# Mutational analysis of a nanobody designed against a DUF4936 family protein

The target was a DUF4936 family protein from a Betaproteobacteria bacterium.

Target sequence: MEHWFVYYKLPQREALALLPRLREMIDTVATATGVRARLLRKLGNETEPTTLMETYERIDDAAAFDAALRDALARAALPAAALQARRTERFGDL

Starting nanobody, numbered sequentially along the chain: DVQLQESGGGLVQAGGSLRLSCAASGSISSFYAMGWWRQAPGKEREFVARIMRSGSIGLADSVKGRFTISIDSAENTLALQMNRLKPEDTAVYYCFAFRGGLYWGQGTQVTVSS

Co-folded model of the target and the binder:
């Protein structure tokens, strides 16, 4: 199985404003696919920007999951800067 | 504006079987995923099964080997075959379809008595 970790840095005010849309997006994808999903904030950073992380665990079909996530991202209508900031790390089970 | 309607719920004894159906108002081939969630009284809803447009099937660990999810393209329905039912499977079962957003049925009650 694969596990995806999607992270991005945003100014704190912008990150807070986007939280409801981000929560709705990841909850929708998790509901539709059955993957375990969380939205996390990096601790221990005293200065901006804020780092957010989406985690998606137990992905059994990466191509199908990616299509679902891309469709949900499009509907979330996130600002271009937030979309450009996204970085994805993919991990597999040992 | 997709409409989903579940059917096939009811009362069954432990060890028995039920087959749930979910009829969709639009072509089911248009969705990226369809599936089932359930909610028992006083508990959070729980993922049961989904089938992706690719044909990829995901099942919750608690139902693997007992439940089978399938699509009947001719009838434009999603089905959940539930075998070797346990009292723990008692819940309202909700059909969903996903295309950017989620569409939900109204739910069908499944009750498994000991």
């Amino acid at each position: 199985m694969e596990h995806w970790f999607v992270y991005y840095k945003l100014p704190q005010r912008e990150a807070l404003a986007l939280l409801p849309r981000l929560r709705e997006m990841i909850d929708t994808v998790a509901t539709a696919t059955g993957v375990r999903a969380r939205l996390l904030r990096k601790l221990g950073n005293e200065t901006e920007p804020t780092t957010l992380m989406e985690t998606y665990e137990r992905i059994d079909d990466a191509a199908a999951f990616d299509a679902a996530l891309r469709d949900a991202l499009a509907r979330a209508a996130l600002p271009a800067a937030a979309l450009q900031a996204r970085r994805t790390e993919r991990f597999g089970d040992l | 504006d997709v409409q989903l309607q579940e059917s096939g719920g009811g009362l069954v004894q432990a060890g028995g079987s039920l087959r749930l159906s979910c009829a969709a108002s639009g072509s089911i081939s248009s969705f990226y995923a369809m599936g089932w969630w359930r909610q028992a009284p006083g508990k959070e809803r729980e993922f049961v099964a989904r089938i992706m447009r690719s044909g990829s099937i995901g099942l919750a660990d608690s139902v693997k080997g007992r439940f089978t999810i399938s699509i009947d393209s001719a009838e434009n329905t999603l089905a959940l075959q539930m075998n070797r039912l346990k009292p723990e499977d008692t819940a309202v079962y909700y059909c969903f379809a996903f295309r950017g957003g989620l569409y939900w049925g109204q739910g069908t009650q499944v009750t498994v008595s000991s």

All structures and binding effects described here were computed, not measured.

## Trial 1

A33L/R50M scored far below the starting design, which remained the current lead. Binder Arg50 in CDR2 had formed a salt bridge with target Asp60 and a hydrogen bond to the Thr33 backbone, neither of which a methionine side chain can replace. Binder Ala33 in CDR1 had only grazed target Ala32. The variant could not be placed reliably, leaving its contacts unknown.

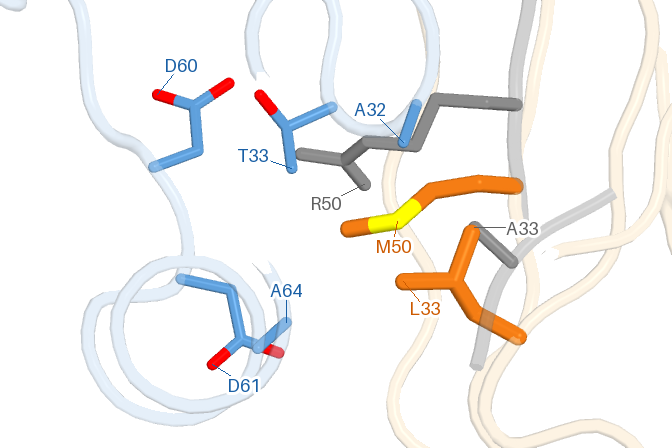
R50M and A33L near target Ala32, Thr33 and Asp60, with old side chains gray, new ones orange and target residues blue. These views use one predicted model apiece and draw its polar contacts as dashes; some don't hold up in repeat predictions, and the text doesn't count them.

## Trial 2

I57T/F96M raised predicted affinity and became the current lead. Met96 in CDR3 rested on target Ala32 as phenylalanine had, and binder position 57 stayed marginal to target Asp60. Binder Tyr32 gained contact with target Ala67 and Ala68, and binder Met52 with target Thr33. Flexible methionine may have let the surfaces settle closer, although neither mutation was tested alone.

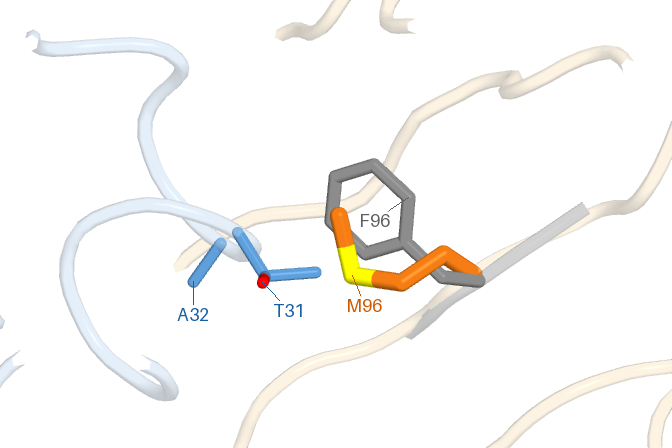
F96M beside target Thr31 and Ala32.

## Trial 3

With G100K, computed binding went down sharply. The backbone of Gly100 in CDR3 had hydrogen-bonded to target Asp71, and that of Lys100 bonded to both Asp71 and Arg75. These contacts did not explain the loss; the loop may have needed glycine's conformational freedom.

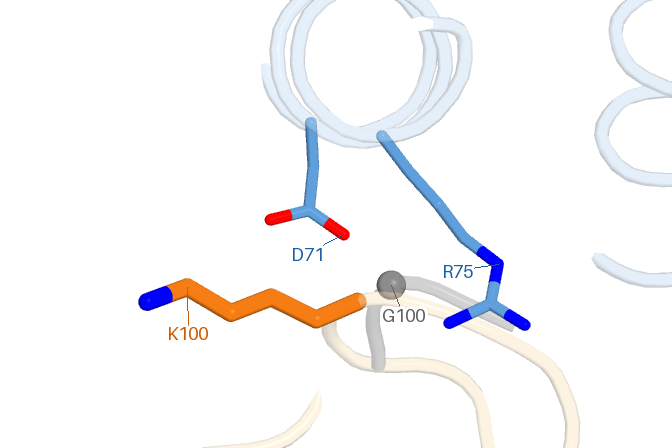
G100K with target Asp71 and Arg75.

## Trial 4

F98S/G100V produced a large predicted loss. The ring of Phe98 in CDR3 had lain across target Thr28, Ala32, Ala68 and Ala72, and the variant had no dependable binding model. Small, polar serine probably could not cover these helical residues, though replacing the glycine may also have contributed.

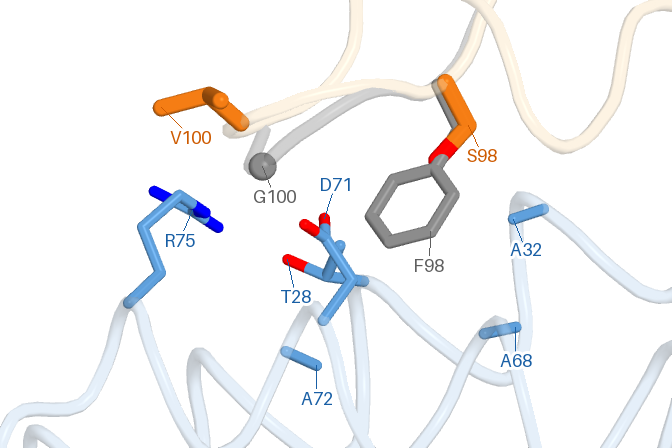
F98S and G100V among target Thr28, Ala32, Ala68 and Asp71.

## Trial 5

Predicted affinity was much lower for A33L/F98L. Binder Ala33 and Phe98 had both contacted target Ala32, and the mutant's position on the target was uncertain. Leucine may have been too bulky at 33, a poor substitute for the flat ring at 98, or both.

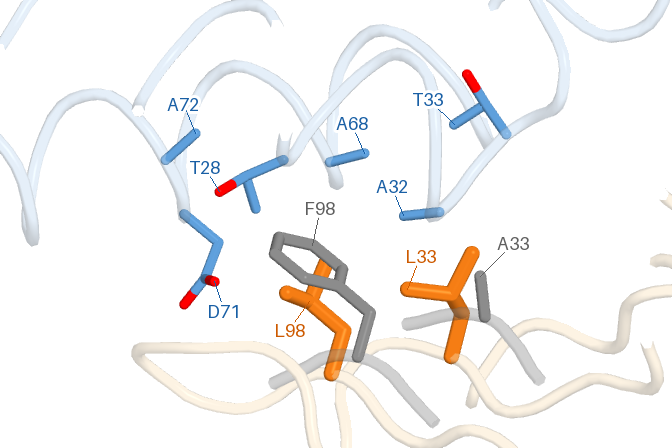
F98L and A33L near target Thr28, Ala32, Ala68 and Ala72.

## Trial 6

S56P scored far below the current lead. Serine and proline both lay against target Asp61, so the contacts offered no explanation. Proline restricts the backbone and lacks both an amide hydrogen and a hydroxyl, which may have suited this part of CDR2 poorly.

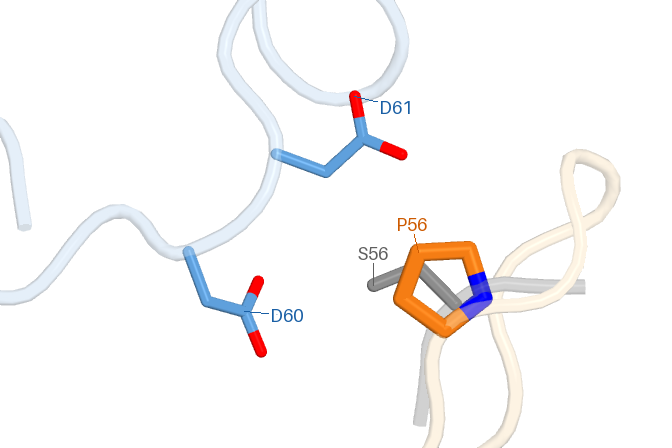
S56P beside target Asp60 and Asp61.

## Trial 7

G100D sent computed binding steeply down. The residue's backbone hydrogen bond moved from target Asp71 to Arg75. Binder Met96 picked up target Thr31, but binder Tyr32 and Met52 lost the contacts gained in trial 2. Since both charges had now fared badly here, losing glycine seemed a likelier cause than charge alone.

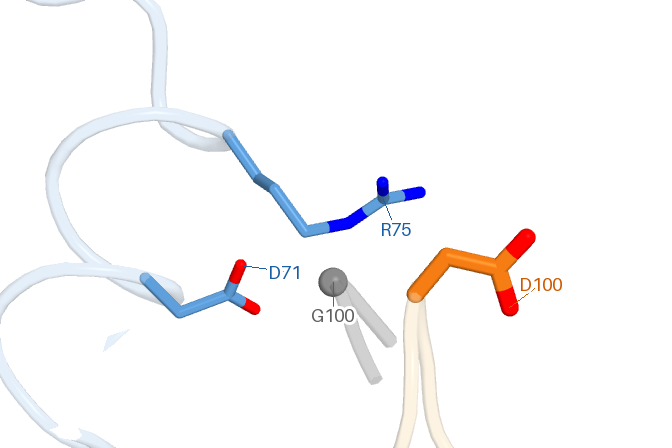
G100D with target Asp71 and Arg75.

## Trial 8

A33F/R50N gave a large predicted loss, and no trustworthy complex emerged. Phenylalanine added bulk where binder Ala33 had fitted against target Ala32, while short, neutral asparagine could not reproduce the Arg50 salt bridge to target Asp60. Either could have been responsible.

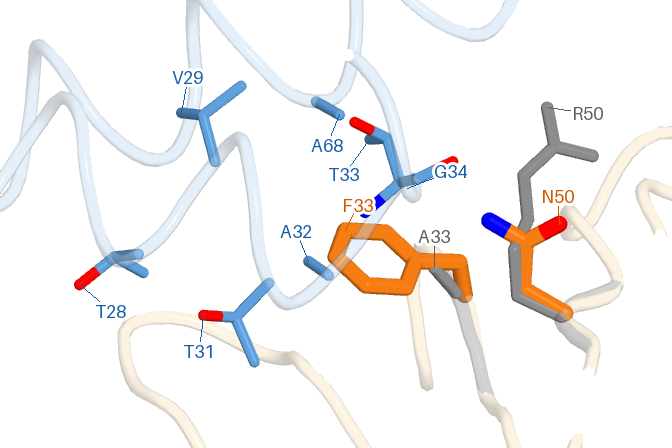
R50N and A33F, laid onto the earlier design's pose, near target Ala32, Thr33 and Gly34.

## Trial 9

For S54K/G100H, predicted affinity was far lower. Binder Ser54 had hydrogen-bonded to target Asp61, whereas Lys54 only brushed Asp61 and Ala63, and binder Ser56 gained a bond to that aspartate. His100 added packing and hydrogen bonds with target Asp71 and Arg75. These additions apparently could not offset the removal of glycine, serine or both.

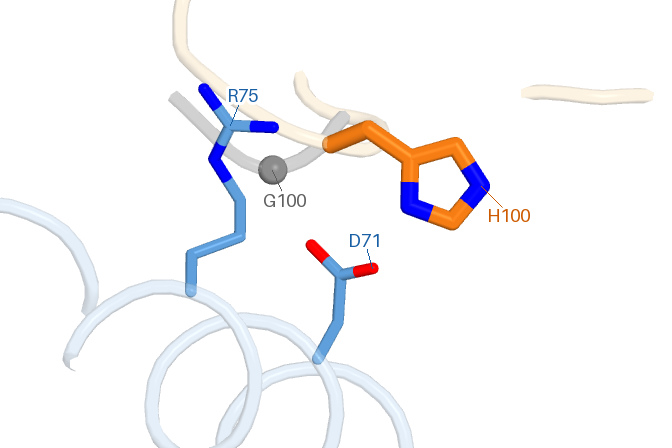
G100H beside target Asp71 and Arg75.

## Trial 10

Computed binding went far down with G100W/L102N. Trp100 reached target Ala74 and Arg75. Binder Leu102 had covered target Thr28, Thr31 and Ala32; Asn102 kept Thr31 and bonded to the Thr28 backbone but left Ala32. The salt bridge from binder Arg50 to target Asp60 also disappeared, as did the Phe98 contact with target Ala72, suggesting a wider disturbance.

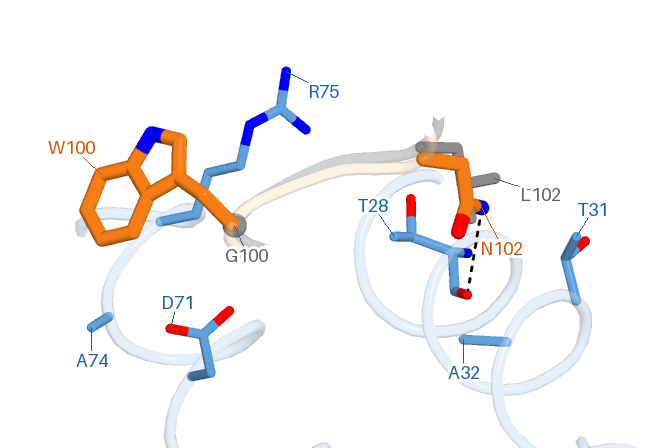
G100W and L102N with target Thr28, Thr31, Ala74 and Arg75.

## Trial 11

M96S/L102I scored below the current lead. Both binder positions lost target Ala32: Ser96 made no persistent contact, and Ile102 retained only Thr28 and Thr31. Binder Arg99 also came near the like-charged target Arg75. Thinner hydrophobic cover over the alanine was a plausible cause.

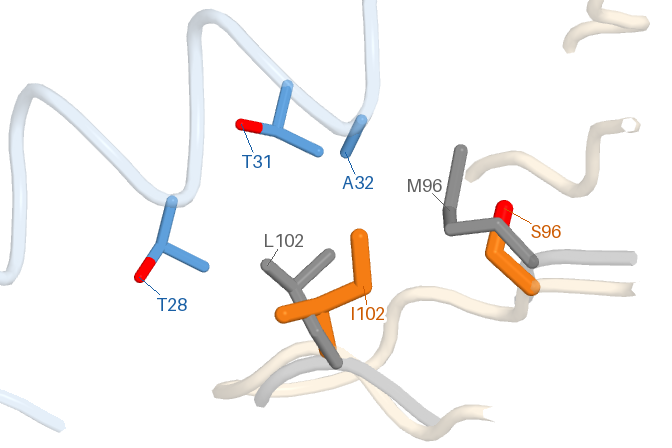
L102I and M96S near target Thr28, Thr31 and Ala32.

## Trial 12

Y32K/M52V lowered predicted affinity. Lys32 in CDR1 formed a salt bridge with target Asp71 but gave up tyrosine's contacts with Ala67 and Ala68. Val52 kept target Ala64 and lost Thr33. The hydrogen bond to target Asp61 passed from binder Ser54 to Ser56, and Phe98 lost target Ala72. Reduced packing may have outweighed the new charge pair.

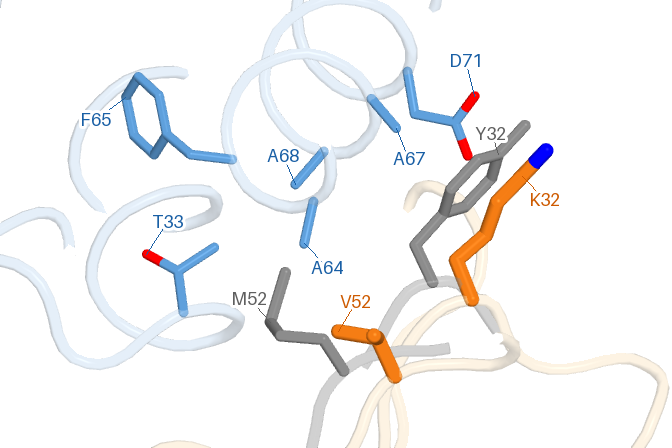
Y32K and M52V with target Thr33, Ala64, Ala67 and Asp71.

## Trial 13

A large predicted loss followed T57R/M96V. Arg57, like threonine, only skimmed target Asp60 and formed no salt bridge. Val96 lost methionine's contact with target Ala32 and scarcely reached Thr31, while binder Tyr32 lost target Ala68. Valine was possibly too short, but its effect was not separated from that of arginine.

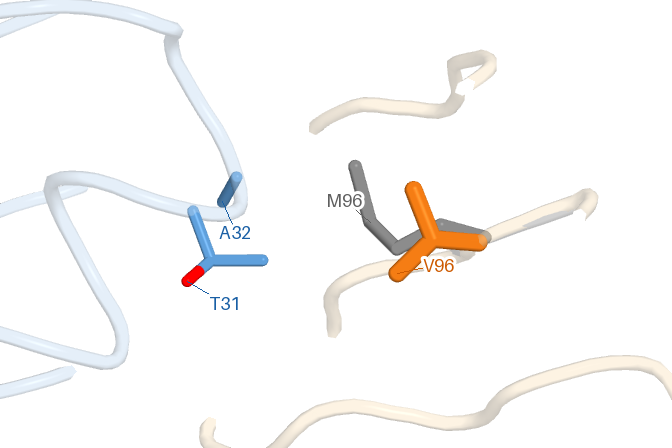
M96V beside target Thr31 and Ala32.

## Trial 14

M52V alone scored far below the current lead. Valine again held target Ala64 without reaching Thr33, and binder Phe98 again lost target Ala72. Position 52 therefore appeared to need a larger side chain. The milder loss in trial 12 suggested that Y32K had partly compensated there.

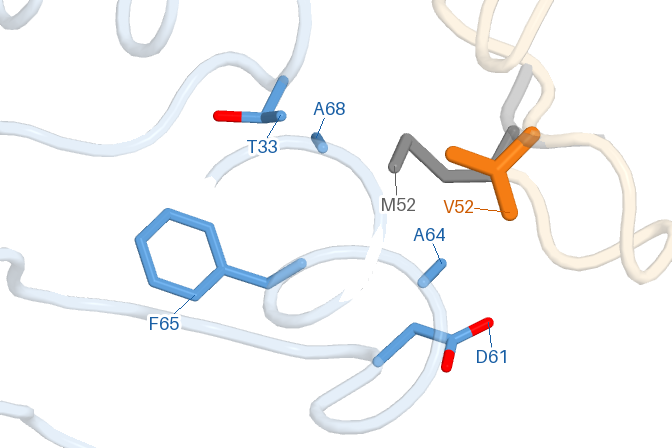
M52V among target Thr33, Asp61, Ala64 and Phe65.

## Trial 15

With M52F, computed binding went up, and the variant became the current lead. Phe52 preserved methionine's contacts with target Thr33 and Ala64 and extended to target Asp61 and Phe65. The broad ring probably filled this junction of helix and loop more completely, consistent with the opposite result for valine.

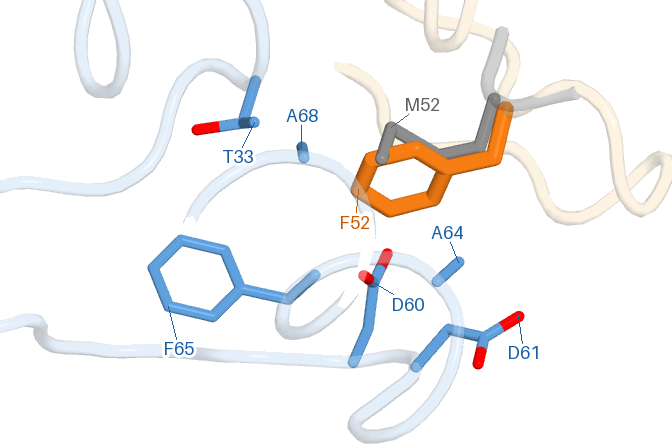
M52F among target Thr33, Asp61, Ala64 and Phe65.

## Trial 16

G100F/L102M had much lower predicted affinity. Phe100 kept the backbone bonds that Gly100 now made to target Asp71 and Arg75, and Met102 touched the same residues as leucine. Only the contact between binder Phe52 and target Phe65 vanished. The contacts explained little, but the result matched every earlier replacement of Gly100.

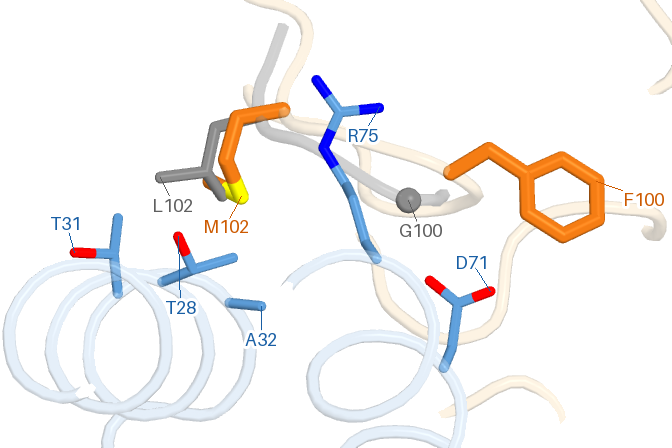
L102M and G100F with target Thr28, Ala32, Asp71 and Arg75.

## Trial 17

Y32L/S56T brought a predicted gain and was carried forward. Binder Ser56 had simply rested against target Asp61; Thr56 also hydrogen-bonded to it and reached Asp60. Leu32 kept target Asp71 but lost Ala67, while binder Phe52 and Phe98 lost target Phe65 and Ala72, respectively. Threonine's hydroxyl and methyl may have fitted the acidic loop better, although neither mutation was isolated.

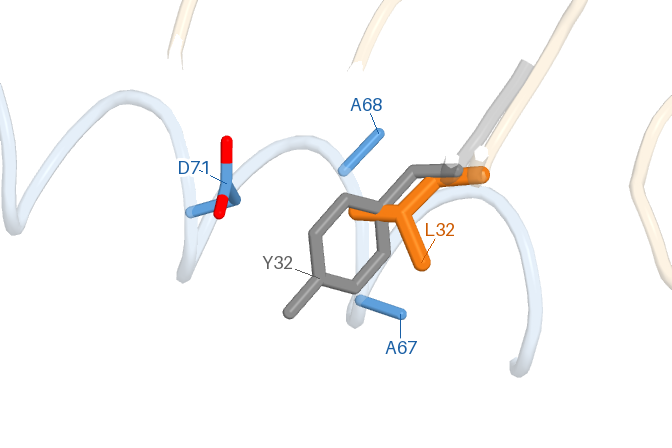
Y32L near target Ala67, Ala68 and Asp71.

## Resulting design and target preferences

The best design carried Y32L/M52F/S56T/I57T/F96M. It scored far above the start in computed binding, and its interface was modelled with confidence.

Final sequence: DVQLQESGGGLVQAGGSLRLSCAASGSISSFLAMGWWRQAPGKEREFVARIFRSGTTGLADSVKGRFTISIDSAENTLALQMNRLKPEDTAVYYCMAFRGGLYWGQGTQVTVSS

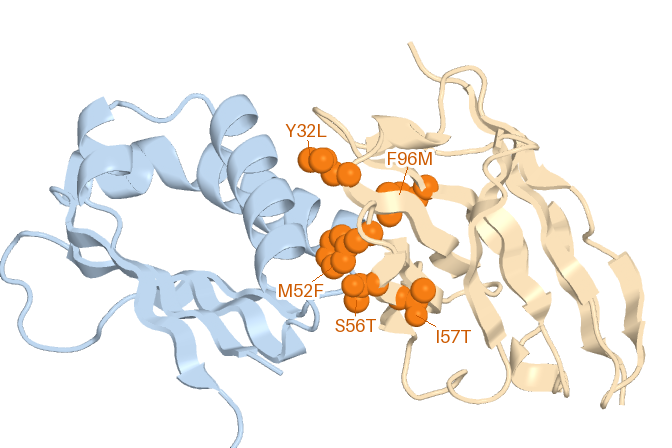
The whole final complex, with the target pale blue, the binder pale orange and side chains that differ from the start as orange spheres.

The predictions favored hydrophobic cover over the target's small helical residues, especially Thr28, Thr31, Ala32 and Ala68. Binder Met96, Phe98 and Leu102 supplied it, supported by framework Trp37, Phe47 and Trp104, which were never varied. A large hydrophobic residue at binder position 52, best as phenylalanine, was the only predicted gain traced to a single mutation. Leucine was accommodated at binder position 32, against target Asp71.

At the target's acidic loop, the favored arrangement was polar: binder Arg50 paired with Asp60, and the hydroxyls of Ser54 and Thr56 bonded to target Asp61.

The predictions most clearly disfavored replacing binder Gly100, even when contacts were added, along with proline at 56 and valine at 52. On the weaker evidence of paired mutations, they also argued against enlarging Ala33, removing Arg50, or placing smaller or polar side chains at 96, 98 and 102.